Researcher: What is the target, and where does the binder sit?

Modeller: It is 3-dehydroquinate dehydratase from Bacteroidota. The binder, a nanobody, sits mainly against the end of a helix and neighbouring loops. All structures and binding effects here are computed estimates, untested by experiment.

Researcher: The target sequence is: MSYPGFLLFLNVKFFLTQYAFLGVNSYFYKKRNMKIIIINGPNLNLLGKREPEVYGSRSFEDYFETLKHRFPSMQLSYYQSNIEGELINKIQETGFTYDGIILNAGAYTHTSIGIADAIKAITAPVVEVHISNTFSRETYRHQSFISPVAAGVIIGFGLKSYDLALQSLLK

The starting nanobody, numbered sequentially rather than by an antibody scheme, is: QVQLVESGGGLVQAGGSLRLSCAASGFTFPIRIMAWYRQAPGKEREWVAAIIVSSGTTKYADSVKGRFTISRDNAKNTVYLQMNSLKPEDTAVYYCYVASSSFYWGQGTQVTVSA

This is the structural model for those sequences.
């Protein structure tokens, strides 16, 4: 029996073994679903009931269900509070273990150092969103305490602002 | 160009220690947070520890409290993870993570803890 054929055979076995090992490693390290939480601040629980010509007639909860269908590769969670301290607590609770936070802080956008400080203290990127174009509204809405500490800002595309924010977190 | 260079991984017996390093360079904007994550085979990536650059405040996952210490060398933009009393369940690829104006992941360094 020829020794050259034996050496070629060993090289092929080594290569195939290495390829099979890499394949197994790739399987074990498959990318997991991203965990994203959407956090809505004051009065956003009234969406679909107030100013339908500005915000539409759909509740955020109805819209959130459509986002879950559009982004099946993501684990989406939703939280809303009118209370600044509860928003801060939720940011801290999720800020190290979630892959991203989408935040519409409502009026606290323009007033809350506390929320800004919470965002600075977590690892998760925070994308600031607004349904309306805040720059076309009252002067006190033109400044954001959130935008300097956010990963990005999406303003004025209605509910689609949340969709765009989710897309911004996709790799 | 931003670079994260991890080192210090390896094979160690249970009860032993390792020190991971991550040198961060090429940042145009201030680094806000440096952190470590890990991913074991067949499991989701999980947070391990973080240090907030402005305050020096450190935070730890419950699973590593008292055993792991995160620290930073401000002059070199280098973050360390001192891992003591290592257990087989600490076996994972450890990733450096840096939050600045954007968010950056290292390539990972393998830590293997044998029984």
């Amino acid at each position: 029996m020829s020794y050259p054929g034996f050496l070629l055979f060993l090289n092929v076995k080594f290569f195939l073994t290495q390829y099979a090992f890499l394949g197994v490693n790739s399987y074990f390290y498959k990318k997991r679903n991203m965990k994203i939480i959407i956090i809505n601040g004051p009065n956003l629980n009234l969406l679909g009931k107030r100013e339908p010509e500005v915000y539409g007639s759909r509740s955020f909860e109805d819209y959130f269900e459509t986002l879950k269908h559009r982004f099946p590769s993501m684990q989406l969670s939703y939280y809303q509070s009118n209370i600044e301290g509860e928003l801060i607590n939720k940011i801290q609770e999720t800020g190290f273990t979630y892959d991203g936070i989408i935040l519409n802080a409502g009026a606290y956008t323009h007033t809350s150092i506390g929320i800004a400080d919470a965002i600075k203290a977590i690892t998760a990127p925070v994308v600031e969103v607004h349904i309306s174009n805040t720059f076309s509204r009252e002067t006190y809405r033109h400044q954001s305490f959130i935008s300097p500490v956010a990963a990005g800002v999406i303003i004025g595309f209605g509910l689609k602002s949340y969709d765009l924010a989710l897309q911004s977190l996709l790799k | 160009q931003v670079q994260l260079v991890e080192s210090g991984g390896g094979l160690v017996q249970a009860g032993g220690s390792l020190r991971l390093s991550c040198a961060a360079s090429g940042f145009t904007f201030p680094i806000r947070i440096m952190a470590w994550y890990r991913q074991a085979p067949g499991k989701e990536r999980e947070w391990v520890a973080a240090i907030i650059v402005s305050s020096g405040t450190t935070k730890y996952a419950d699973s590593v409290k008292g055993r792991f210490t995160i620290s930073r060398d401000n002059a070199k933009n280098t973050v360390y993870l001192q891992m003591n009393s290592l257990k087989p369940e600490d076996t994972a690829v450890y990733y450096c993570y840096v939050a600045s104006s954007s968010f950056y992941w290292g390539q990972g360094t393998q830590v293997t803890v044998s029984a």

Would adopting R32Y with Y97R be worthwhile?

Modeller: No, predicted binding declines sharply. The binder's Arg32, in CDR1, hydrogen-bonds to the target backbone at Ile119, Lys120 and Ile122, while its Tyr97, in CDR3, packs against target Thr123 and bonds to its backbone. The variant has no reliable pose, and either replacement could be responsible.

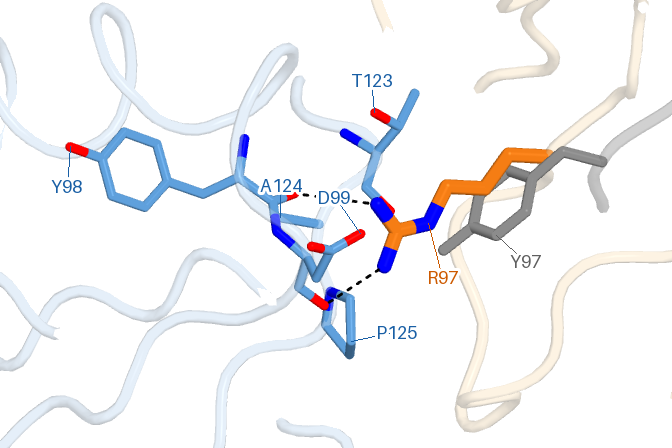
Y97R near target Asp99, Thr123 and Pro125, with the old side chain gray, the new one orange and target residues blue. Throughout, dashed lines are the polar contacts of just the one model drawn; some don't hold up in repeat predictions, and the text doesn't count them.

Researcher: Is binding lost with A50V and S101G?

Modeller: Yes, a large decline is predicted, with no dependable placement. The binder's Ala50, in CDR2, rests against target Phe96, while its Ser101, in CDR3, makes no lasting contact. Valine may crowd the interface, or glycine may loosen the loop.

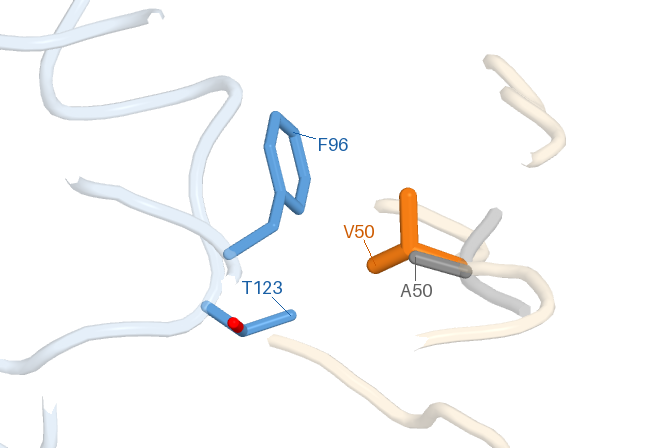
A50V with target Phe96 and Thr123.

Researcher: Would R32I with A50S be preferred over the best design so far?

Modeller: No, the starting design is expected to bind far better, and the variant's position is uncertain. Isoleucine cannot reproduce arginine's side-chain hydrogen bonds, and serine brings a polar group toward target Phe96. Either could hurt.

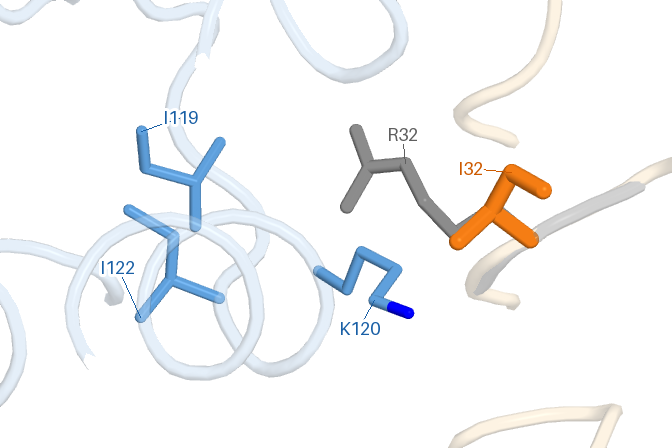
R32I on the earlier pose, with target Ile119, Lys120 and Ile122.

Researcher: Will I33M and I52W let the binder engage more strongly?

Modeller: Yes, more strongly in the prediction, making this the best design so far. In CDR2, Ile52 contacts only target Ala121, whereas Trp52 covers Phe96 and Ala121 through Thr123 and hydrogen-bonds to the Lys120 backbone. In CDR1, Ile33 spans target Ala121 through Thr123, but Met33 keeps only Thr123.

The binder also loses Arg32's bond to Lys120, framework Tyr37's bond to Phe96 and Ala50's packing on Phe96. The broad ring may compensate, though neither change is isolated. Both carry forward.

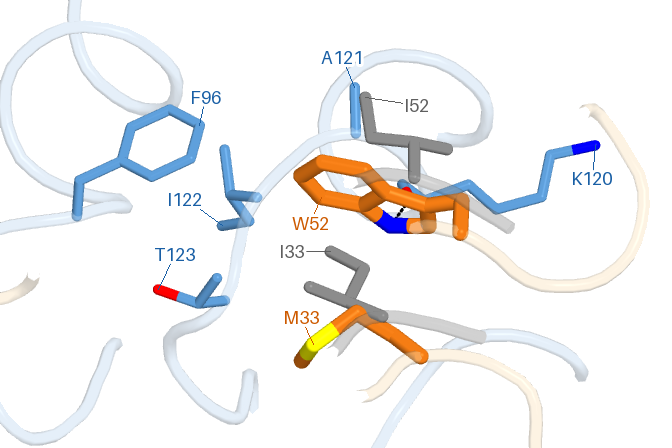
I52W and I33M with target Phe96 and Lys120 through Thr123.

Researcher: Is W52D with Y97M a gain, a loss or neutral?

Modeller: A large predicted loss, without a convincing pose. Aspartate puts a small, charged group where the binder's Trp52 covers a largely nonpolar patch, and methionine lacks the hydroxyl that Tyr97 offers target Thr123.

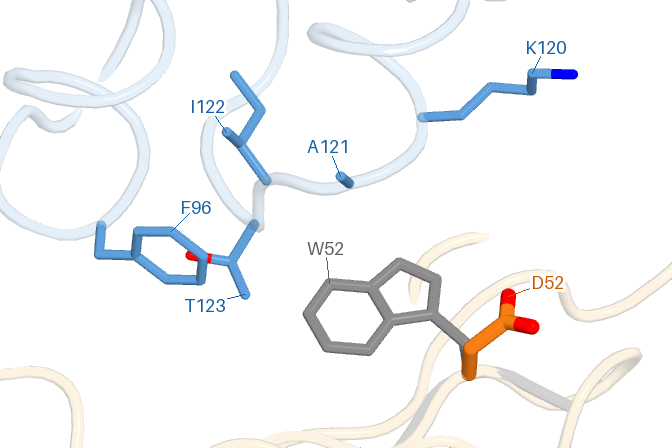
W52D on the earlier pose, with target Phe96 and Lys120 through Thr123.

Researcher: Would Y97P with F103T be worth keeping?

Modeller: No, modelled binding falls steeply and no clear pose emerges. The binder's Phe103, in CDR3, lies against target Pro125 and Ala151. Threonine offers much less nonpolar surface there, while proline removes Tyr97's ring and may distort the strand.

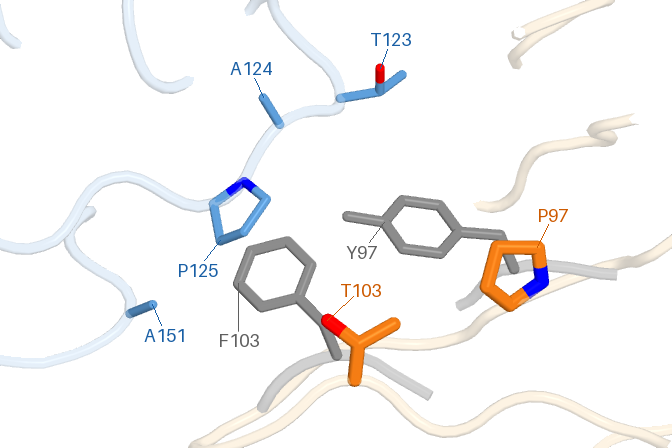
F103T and Y97P on the earlier pose, with target Thr123, Pro125 and Ala151.

Researcher: Do M33Y and W52D cost binding?

Modeller: Yes, heavily, by prediction, and the binder cannot be placed reliably. Aspartate again removes Trp52's broad packing surface, but tyrosine might also be too bulky where Met33 meets target Thr123.

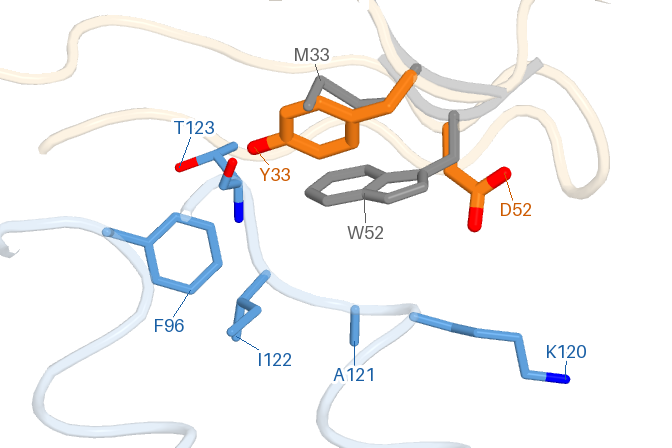
W52D and M33Y on the earlier pose, with target Phe96, Ala121 and Thr123.

Researcher: Would W52Y with Y97G be preferred?

Modeller: No, the best design so far is predicted to bind much better, and the variant lacks a settled pose. Tyrosine keeps a ring at binder position 52, but glycine removes the whole side chain from 97, so this says little about Tyr52 alone.

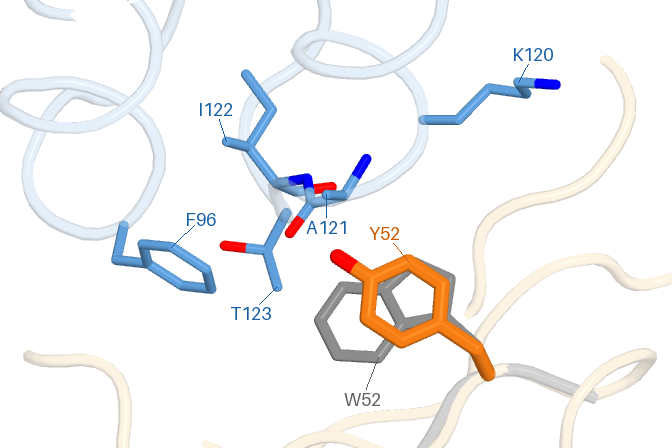
W52Y on the earlier pose, with target Phe96 and Lys120 through Thr123.

Researcher: Will A50M and Y97L strengthen engagement?

Modeller: No, expected binding is far weaker, with the placement unresolved. The binder's Ala50 now only grazes target Thr123, and methionine may not fit there. Leucine retains some of Tyr97's nonpolar bulk, but its side chain cannot hydrogen-bond.

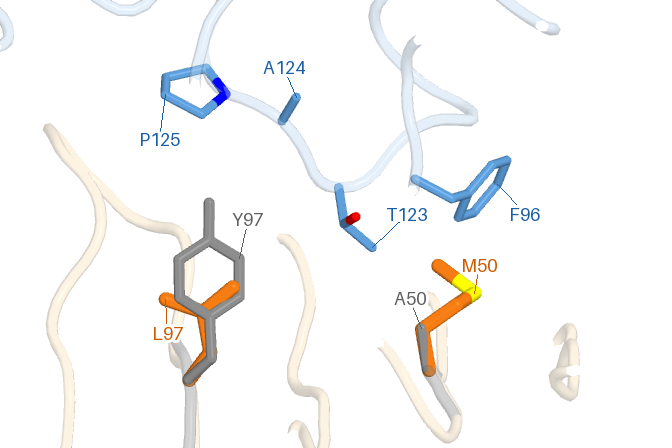
Y97L and A50M on the earlier pose, with target Phe96, Thr123 and Pro125.

Researcher: How would you label A50Y with F103M?

Modeller: A large computed loss, with no trustworthy pose. A ring replacing the binder's small Ala50 could obstruct the approach, and flexible methionine may cover target Pro125 and Ala151 less well than Phe103 does.

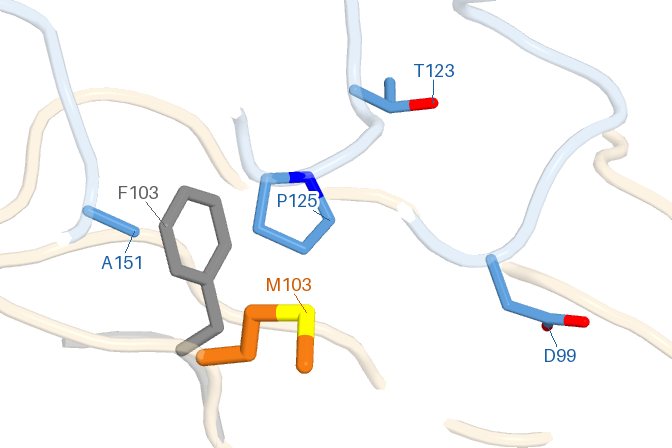
F103M on the earlier pose, with target Asp99, Pro125 and Ala151.

Researcher: Would adopting Y97I and S101D help?

Modeller: No, predicted binding declines greatly. The pose shifts, and Ile97 makes no lasting contact in place of Tyr97's packing and hydrogen bond with target Thr123. The binder's framework Trp47 now meets Thr123. Asp101 only brushes target Ala151, as Ser101 does, so losing tyrosine seems the likelier cause, although the added charge could matter.

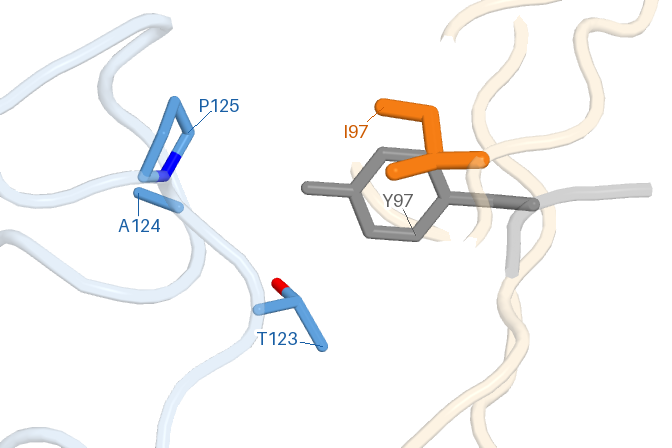
Y97I with target Thr123, Ala124 and Pro125.

Researcher: Is binding lost with A35L and Y97H?

Modeller: Yes, the predicted drop is large and the pose is uncertain. The binder's Ala35, in CDR1, lightly touches target Thr123, so leucine may crowd it. Histidine can hydrogen-bond but has a shorter reach than Tyr97.

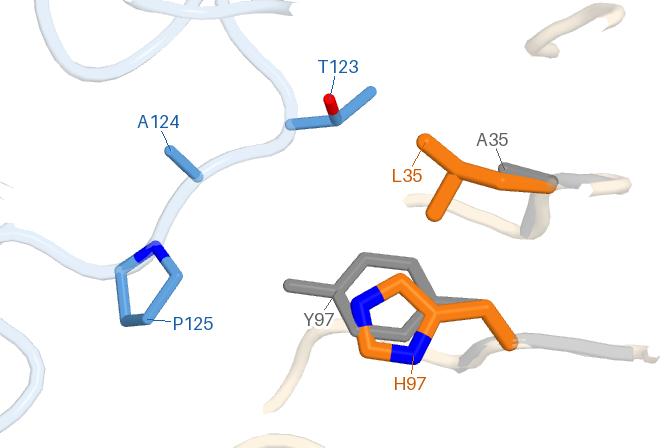
Y97H and A35L on the earlier pose, with target Thr123 through Pro125.

Researcher: Would A35P with S101R be the preferred design?

Modeller: No, the best design so far is expected to bind far better, and the variant finds no dependable pose. Binder Ala35 and Ser101 only skim target Thr123 and Ala151, respectively, so their contacts don't explain this. Proline might disrupt the nanobody's strand.

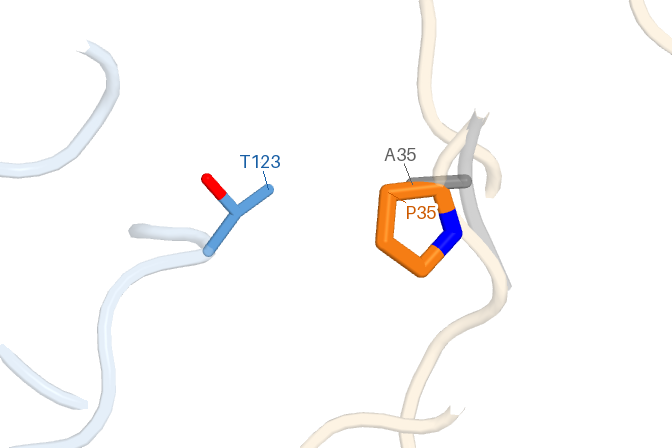
A35P on the earlier pose, with target Thr123.

Researcher: Will Y97H and F103R make the binder engage more strongly?

Modeller: No, much less strongly in the model, with no clear placement. Histidine shortens the side chain reaching target Thr123, while arginine puts charge where the binder's Phe103 meets nonpolar Pro125 and Ala151.

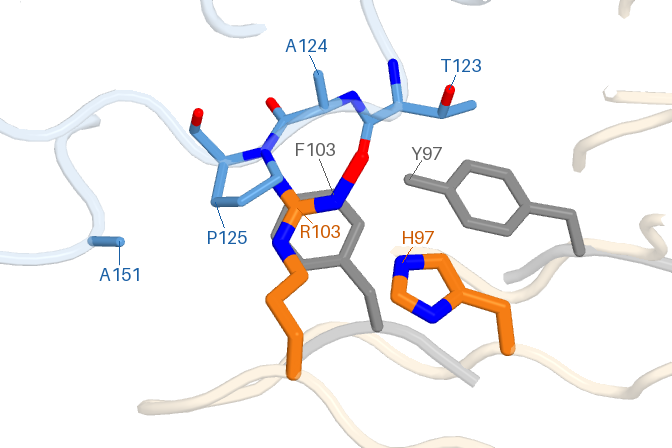
F103R and Y97H with target Thr123, Pro125 and Ala151.

Researcher: Gain, loss or neutral for Y97G with F103Y?

Modeller: Loss, predicted to be large, and no reliable pose results. Tyrosine preserves the ring that binder Phe103 lays on target Pro125, so stripping away Tyr97 is the more plausible cause, though the new hydroxyl could contribute.

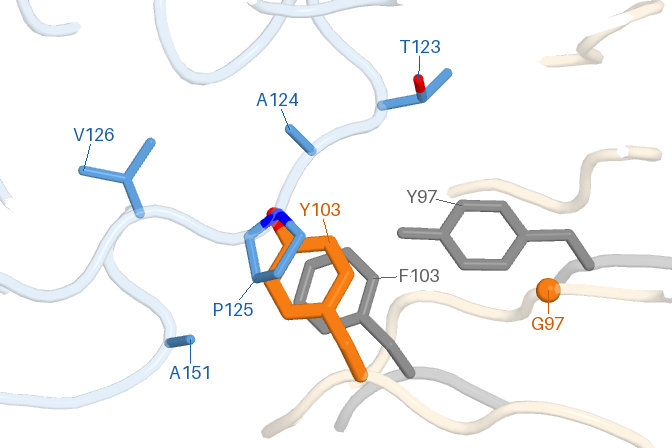
F103Y and Y97G with target Thr123, Pro125 and Ala151.

Researcher: Would M33V with W52F be worth keeping?

Modeller: Yes, predicted binding improves, and both changes are kept. Val33 packs against target Thr123 as Met33 does. Phe52 gives up tryptophan's Thr123 contact and its bond to Lys120, but packs against Phe96 and Lys120 through Ile122.

The binder's Arg32 gains backbone bonds to target Ile122 and Thr123, and Tyr37 regains its bond to Phe96. Its framework Arg45 loses a salt bridge to target Asp99, and Phe103 leaves Ala151. The smaller pair may let the surfaces settle together, but their contributions cannot be separated.

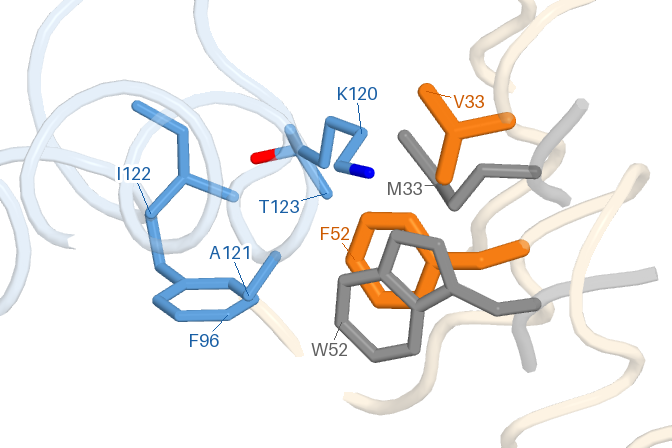
W52F and M33V with target Phe96 and Lys120 through Thr123.

Researcher: Which design is best overall?

Modeller: The one carrying I33V and I52F relative to the start. It is predicted to bind far better than the starting design, with moderate confidence in its interface.

Its sequence is: QVQLVESGGGLVQAGGSLRLSCAASGFTFPIRVMAWYRQAPGKEREWVAAIFVSSGTTKYADSVKGRFTISRDNAKNTVYLQMNSLKPEDTAVYYCYVASSSFYWGQGTQVTVSA

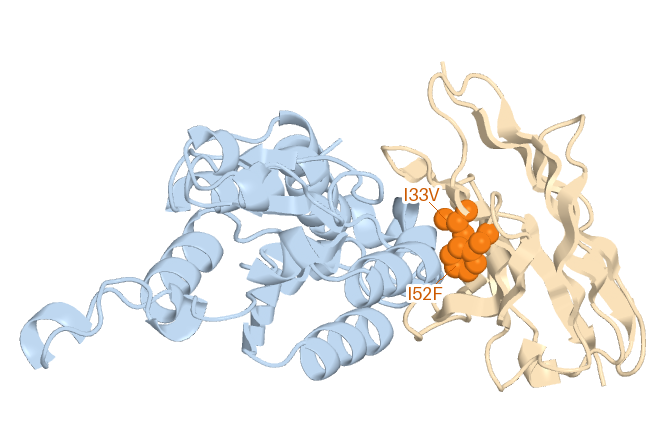
The final complex, with the target pale blue, the binder pale orange and side chains differing from the start as orange spheres.

Researcher: What does this target want from a binder?

Modeller: The predictions favor nonpolar cover for target Phe96 and Pro125, plus hydrogen bonds to exposed backbone around Thr123. On the binder, that means an aromatic ring at 52, best as phenylalanine paired with compact Val33. Arg32 bonds to the backbone of target Ile122 and Thr123, and Tyr97 both packs against and bonds to Thr123.

Binder Tyr37 bonds to target Phe96 and Thr123, Trp47 covers Phe96, and Lys59 bonds to the Ala121 backbone, though none of these is varied. Binder Phe103 lies against target Pro125 and Lys171, also bonding to the latter through its own backbone.

The predictions favor keeping binder Ala35 and Ala50, and avoiding aspartate at 52 or replacements for Arg32, Tyr97 and Phe103. Because every variant combines changes, these preferences for individual positions remain inferences.